Learning from substitutions in a minibinder for a bacterial DUF4325 domain-containing protein

The target is a bacterial DUF4325 domain-containing protein, or possibly one domain of it: MFGKNRFLNILRSKKYMKLQLEKFGTTLISRELGSEAYKAFQPTLRELSGNEELEIDFSGVFTLSPSWADEFLSPLFNQIGDRLTLLPSDNLSVQATIKILQEANKCLFKFKLDK

The starting binder is a helical minibinder of 94 residues: SSDDEEERALRRFLANFKAEQAEIKLRRLKRELAAAPEGDERTKLRAQVEQEEKEVAKLRKEVAAEEQASARGEKRDDGTDVRAELERFLRSLQ

Predicted structure:
Amino acid sequence: MFGKNRFLNILRSKKYMKLQLEKFGTTLISRELGSEAYKAFQPTLRELSGNEELEIDFSGVFTLSPSWADEFLSPLFNQIGDRLTLLPSDNLSVQATIKILQEANKCLFKFKLDK
Amino acid sequence: SSDDEEERALRRFLANFKAEQAEIKLRRLKRELAAAPEGDERTKLRAQVEQEEKEVAKLRKEVAAEEQASARGEKRDDGTDVRAELERFLRSLQ
Repeated sequence: MFGKNRFLNILRSKKYMKLQLEKFGTTLISRELGSEAYKAFQPTLRELSGNEELEIDFSGVFTLSPSWADEFLSPLFNQIGDRLTLLPSDNLSVQATIKILQEANKCLFKFKLDK
Repeated sequence: SSDDEEERALRRFLANFKAEQAEIKLRRLKRELAAAPEGDERTKLRAQVEQEEKEVAKLRKEVAAEEQASARGEKRDDGTDVRAELERFLRSLQ
């Protein structure tokens, strides 16, 4: 049931859409599963208006690997650019994964800072 | 013990993340090479791809070694403090 909006839009505002990655699982470690998740997310992404932002919420994710994220976050960044915002996480695998993607792909994600 | 299991998990985590970092870099370099016109930049990219292929192969051997040690319930006692190394790796990504 990926991409269905009942879980994605609980807190939707006029300015942004929030995606909780936990809906794809708590252990996000397969490149193939990351690619499938991205394909499953495309219908929801097409509903994002041109001025809406997309926030990624890492709550509930136990493990995020660089390969899963490279098939999901990297193409998402390429598709919507600075409309993509990452929420902060204290999860070590998430932090390491994001830094690896930024360095290896020469991209700079935008964070919704400061708690 | 649970401390030994945690250390083995940290070793697998570190080895895997290093390997995946190198693999993602290699995928990027291959895309840049495929898009590069003939000339000095293309020649430089070929060399970088070759170098990174060697690095990926080396790191995948290290992942396999950590997985084998973990399956046997063994702890690599090579004098390496894996927690300190992990902290250094994570700081290097700053």

The target site combines a largely nonpolar helical surface, around A96, I100 and A104, with a neighbouring stretch carrying P66, S67, D70 and E71. The binder's first helix lies across both, presenting F13, F17, E20, Q21, I24, R27 and R28, while its third helix adds F89, L90 and L93.

Every structure and effect described here is computed, with nothing measured in a laboratory. Each mutant is made from, and compared with, the best design so far, called the template.

1. Problem: What happens when E20I in the first helix is combined with L93A in the third? Solution: The predicted effect is strongly negative. In the template, E20 hydrogen-bonds to target S67, and L93 rests against target A96, K99 and I100. An isoleucine side chain cannot make those bonds, and alanine covers little surface. Either loss could matter, but the mutant cannot be placed reliably on the target, so its contacts are unknown.

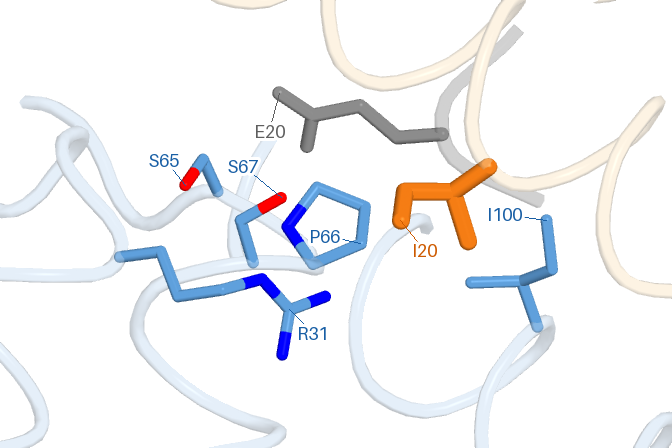
E20I near target R31, S65, P66, S67 and I100, with the old side chain in gray, the new one in orange and target residues in blue. Here and below, any dashes link polar atoms that lie close in one sampled model; the text follows the consensus of the predictions, so the two can differ.

2. Problem: How does the binder fare with F89E in its third helix? Solution: It is far less likely to bind, by the model. F89 lies against target I100, and with glutamate there, no dependable bound arrangement emerges. A charged group is probably a poor replacement for a ring that covers a hydrophobic side chain.

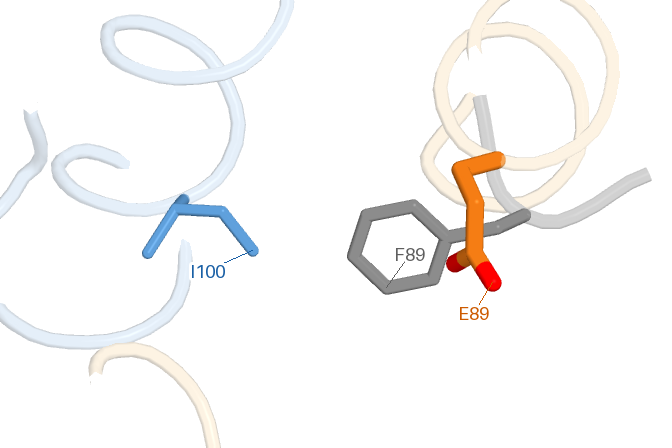
F89E beside target I100.

3. Problem: What does L59G do in the second helix? Solution: The predicted effect is positive, and this mutant becomes the template. Neither leucine nor glycine holds a lasting contact with the target. Elsewhere, binder R28 gains packing against target A104, perhaps through a small adjustment of the helices, but the contacts do not clearly explain the gain.

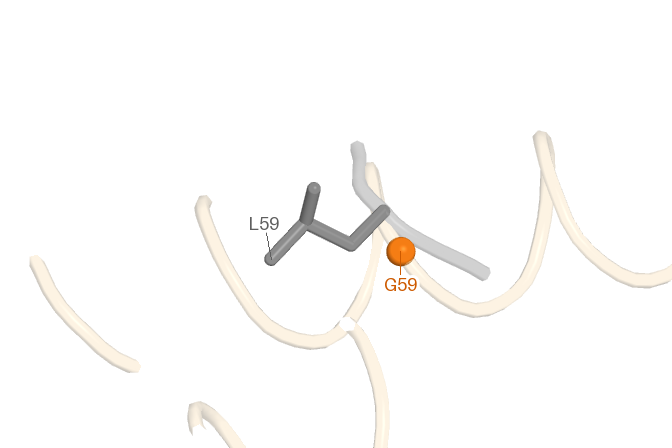
L59G, with no target residue near enough to be drawn.

4. Problem: What follows from R27Q in the first helix? Solution: Binding becomes much less likely, by the model. Binder R27 leans against target R31 despite their shared positive charge, whereas glutamine finds no stable partner. Binder R28 also loses its hydrogen bond to the backbone of target A104, and binder F13 picks up target T63, L64 and S65. The long arginine may help position the helix, outweighing any repulsion.

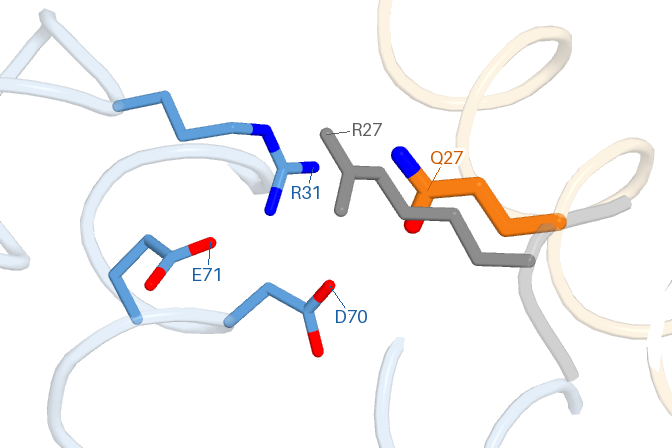
R27Q with target R31, D70 and E71.

5. Problem: How do Q21Y in the first helix and L93I in the third act together? Solution: The mutant is more likely to bind, by the model, and both substitutions enter the template. Where Q21 meets only target I100, the tyrosine also covers E103 and A104. Isoleucine at 93 keeps target K99 and I100 and exchanges A96 for E103, while binder K25 reaches target A104. Broader coverage of this target helix plausibly helps, though neither substitution can be credited alone.

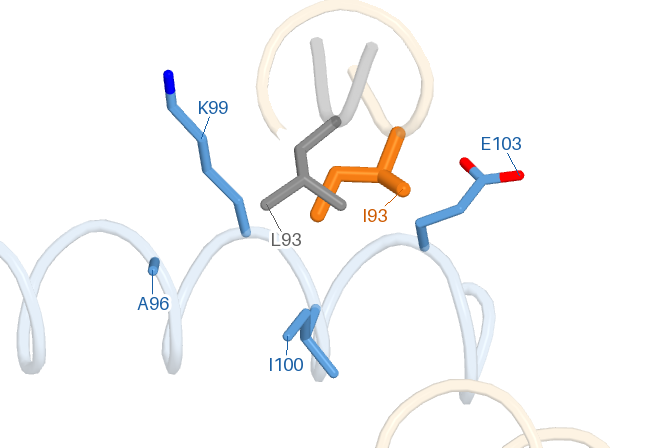
L93I among target A96, K99, I100 and E103.

6. Problem: What comes of reversing a charge in the first helix with R28D? Solution: The predicted effect is large and negative. R28 hydrogen-bonds to the backbone of target A104 and lies along A104, N105 and K106. Aspartate might seem a natural partner for that lysine, yet the mutant yields no trustworthy complex. Arginine's reach and its ability to donate a hydrogen bond probably count for more than matching charges.

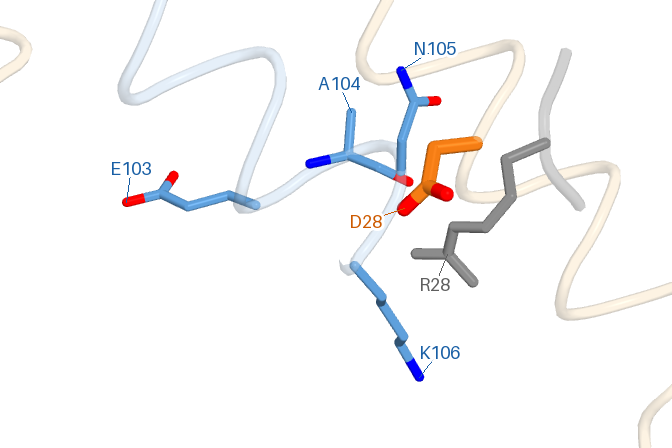
R28D near target E103, A104, N105 and K106.

7. Problem: What if R28W is paired with I93T? Solution: By the model, this mutant is much less likely to bind. Tryptophan still touches target N105 and K106 but lacks the bond to the A104 backbone. Threonine only grazes target K99, whereas isoleucine sits against K99, I100 and E103. New contacts along the third helix, including binder F89 with target A96, apparently cannot make up for these losses.

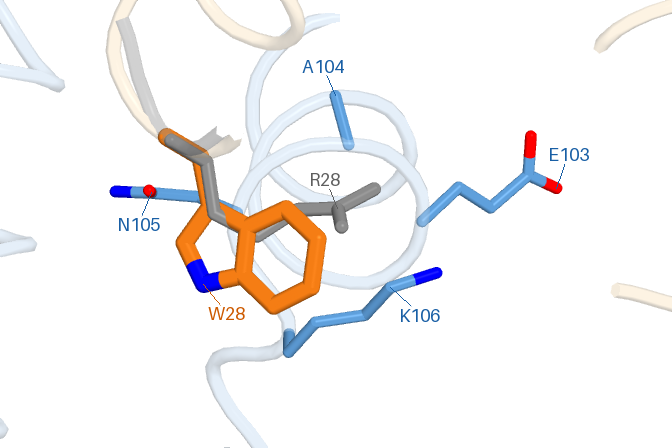
R28W alongside target E103, A104, N105 and K106.

8. Problem: How does the first helix respond to E20H alone? Solution: The predicted effect is sharply negative. E20 nestles against target P66 and S67 and hydrogen-bonds to both the backbone and the side chain of that serine. Histidine merely brushes it. Because this substitution stands alone, it suggests that a flexible side chain able to reach and bond with target S67 is an important anchor.

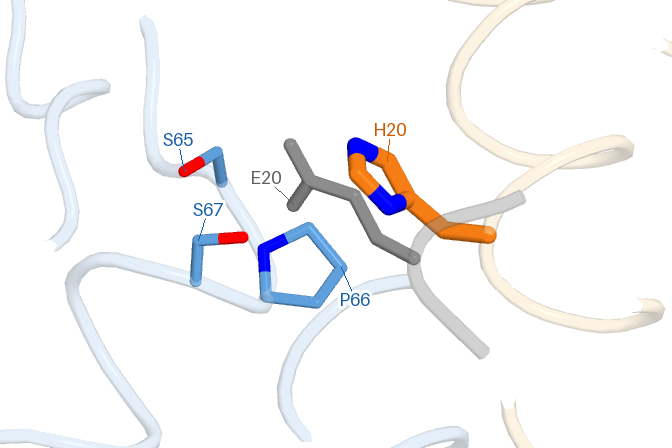
E20H facing target S65, P66 and S67.

9. Problem: What results from R31Q in the binder's first helix together with I93E? Solution: The model makes binding far less likely. Binder R31 has only a marginal contact with target N105, which glutamine gives up. Glutamate at 93 loses the packing against target K99, I100 and E103. That looks like the greater loss, since a carboxylate is ill suited to covering target I100, although the two effects are not separated.

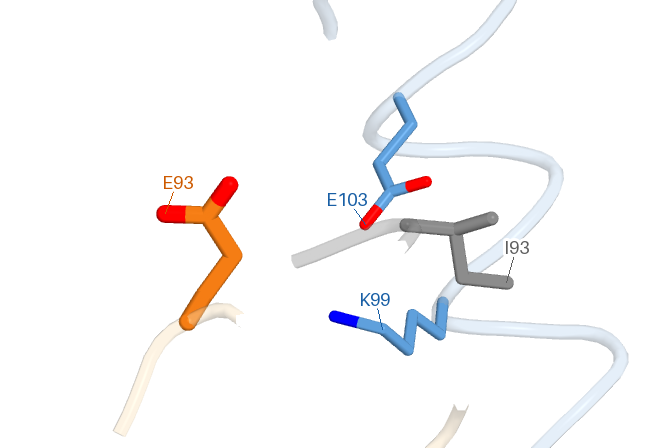
I93E near target K99 and E103, with the old binder superimposed on the new pose.

10. Problem: Where do Y21R and R27K, both in the first helix, take the design? Solution: Their predicted effect is negative. R21 keeps target I100 and forms a salt bridge with E103, but both it and binder K25 lose touch with target A104. K27 forms salt bridges with target D70 and E71, staying near target R31 without resting on it. Exposed salt bridges compete with water, so they may repay less than the lost packing costs.

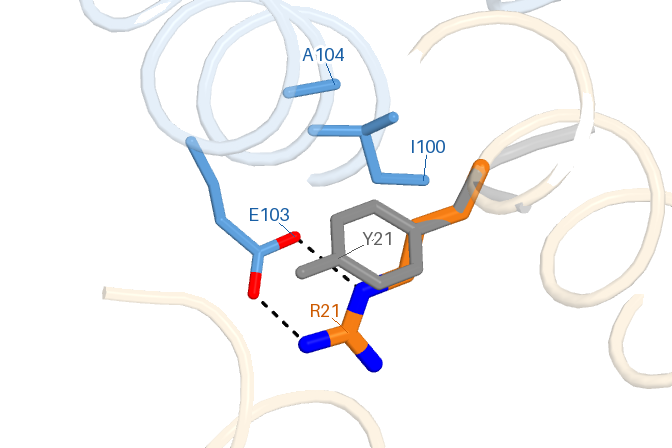
Y21R with target I100, E103 and A104.

11. Problem: What do Y21K and R27E do at the same positions? Solution: Here the predicted effect is strongly negative. K21 touches target I100 and pairs with E103, but lacks tyrosine's contact with A104. E27 makes no persistent contact, although its charge is opposite to that of target R31. The nearby target acids D70 and E71 may disfavor another carboxylate.

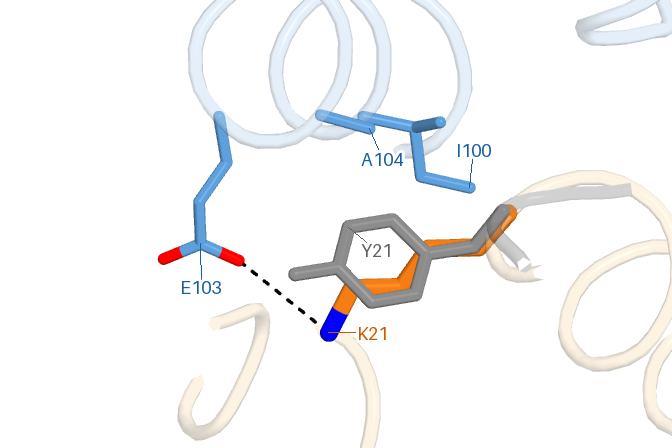
Y21K next to target I100, E103 and A104.

12. Problem: What is the effect of I93R by itself in the third helix? Solution: The binder becomes far less likely to bind, by the model. Arginine only skims target K99 and E103 and leaves I100, which isoleucine covers. Across the interface, binder E20 also loses packing against target S67. Together with the alanine, threonine and glutamate mutants, this points to a need for a substantial aliphatic side chain at binder position 93.

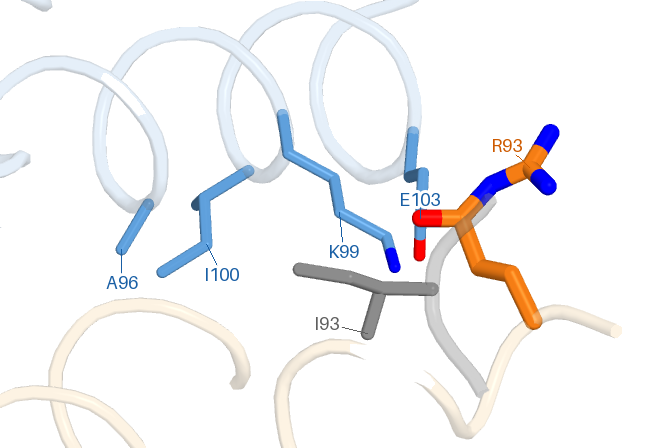
I93R near target A96, K99, I100 and E103.

13. Problem: How does the first helix fare with E20T and R28H? Solution: The pair has a large negative predicted effect. Threonine keeps the hydrogen bond to the backbone of target S67 but loses the one to its side chain. Histidine bonds to target N105 in place of the A104 backbone. Binder N16 now bonds to target S67, while binder F17 loses target S93 and T97, suggesting that the shorter side chains seat the helix less favorably.

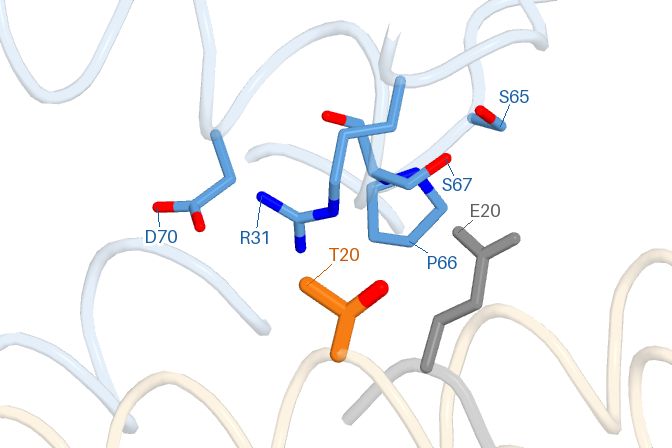
E20T among target R31, S65, P66, S67 and D70.

14. Problem: What happens with L10M and F13M, early in the first helix? Solution: The predicted effect is positive, and both are carried into the template. M10 lightly touches target L92, where L10 has no regular contact. M13 keeps target S93 but gives up the ring's contact with L92. In the third helix, binder L86 gains target A96 and binder L90 gains target K99 and I100, although binder I93 loses target K99. Flexible methionines may let that helix settle closer, but their separate shares are unknown.

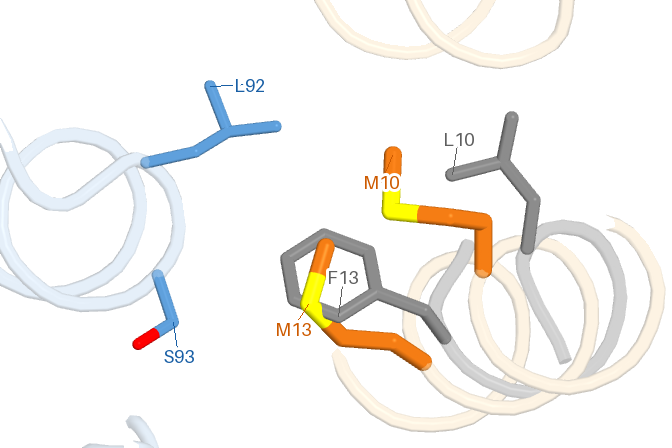
F13M and L10M beside target L92 and S93.

15. Problem: What do F17L and E20K bring to the middle of the first helix? Solution: This mutant is less likely to bind, by the model. Leucine retains target P66, A96 and I100 but misses S65 and S93, which the larger ring reaches. Lysine still hydrogen-bonds to the side chain of target S67, but it cannot accept a bond from the backbone as glutamate can. Either change could account for the decline.

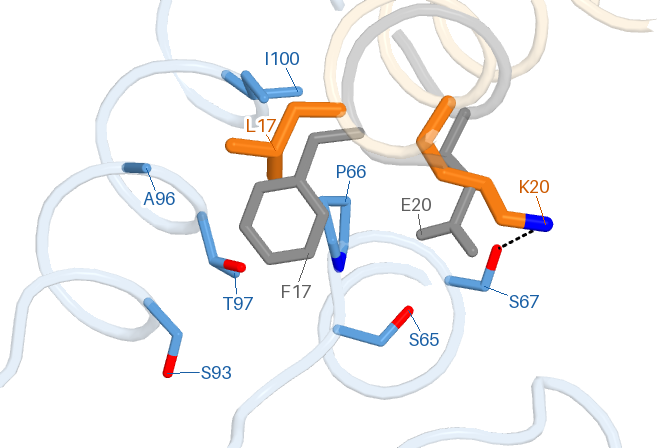
F17L and E20K with target S65, P66, S67, S93, A96, T97 and I100.

16. Problem: How do E20Q and I24V in the first helix compare with the template? Solution: The predicted effect is about neutral, and the template stays as it is. Glutamine preserves glutamate's hydrogen bonds to target S67. Valine keeps target D70 and A104 while trading P66 for L101. The bonding pattern at binder position 20 thus seems to matter more than the negative charge.

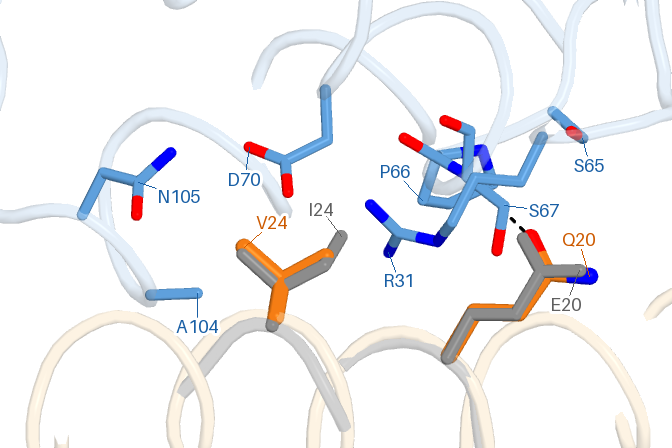
I24V and E20Q near target R31, S65, P66, S67, D70, A104 and N105.

17. Problem: What follows when I24L is joined by Q94R at the binder's C-terminus? Solution: The predicted effect is negative. Leucine keeps isoleucine's partners and adds target L101, but binder F17, E20 and L86 lose packing against target S65, S67 and A96, respectively. Q94 rests on target E103, whereas arginine sits near the positive charge of target K106. Repulsion, a disturbed fit or both may be responsible.

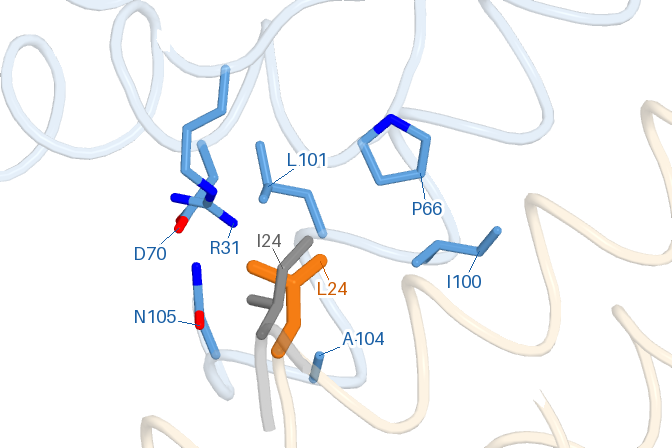
I24L among target R31, P66, D70, I100, L101, A104 and N105.

18. Problem: What does the first helix make of Y21L with R28D? Solution: Binding is much less likely, by the model. Leucine holds only target I100, dropping tyrosine's contacts with E103 and A104. Aspartate scarcely reaches target A104 and lacks arginine's backbone bond. Binder I24 also leaves target P66 and D70, and a new salt bridge from binder R27 to target D70 apparently does not compensate. The result agrees with that of R28D alone.

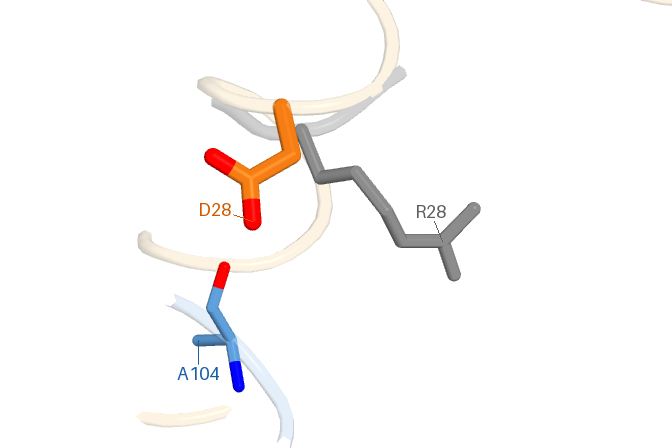
R28D near target A104, with the old binder overlaid on the new pose.

The best design overall is mutant 14, which carries L10M, F13M, Q21Y, L59G and L93I. Its interface is confidently predicted, and by the model it is far more likely to bind than the starting binder.

Its sequence is: SSDDEEERAMRRMLANFKAEYAEIKLRRLKRELAAAPEGDERTKLRAQVEQEEKEVAKGRKEVAAEEQASARGEKRDDGTDVRAELERFLRSIQ

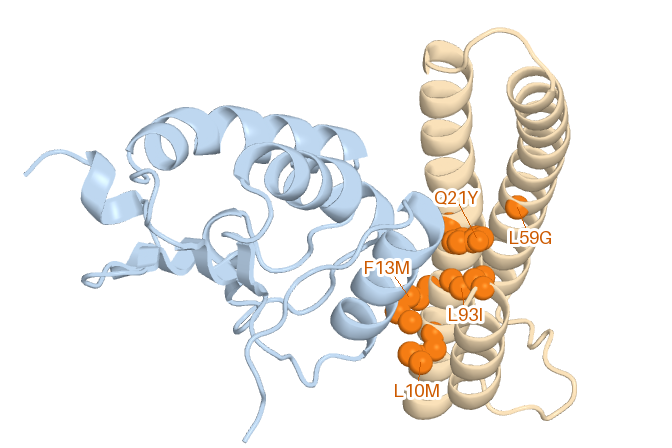
The whole final complex, with the target in pale blue, the binder in pale orange and the side chains that differ from the start as orange spheres.

What, then, does this target want? The predictions favor nonpolar coverage of target P66, A96, I100 and A104. The binder's first helix supplies it through aromatic rings at 17 and 21 and a beta-branched residue at 24. Its third helix contributes phenylalanine at 89, leucines at 86 and 90, and isoleucine or leucine at 93. Methionines at binder positions 10 and 13 are favored as a pair, and glycine at 59 is favored for reasons that remain unclear.

Around that core, the predictions favor long polar side chains on the binder: glutamate, or probably glutamine, at 20 to bond with target S67, arginine at 28 to reach the backbone of target A104, and arginine at 27 to lie against target R31. They disfavor an acid at binder position 89, charged or small residues at 93, and shorter replacements for these polar anchors. They also argue against trading packing for salt bridges, or removing an arginine merely because a like charge lies nearby.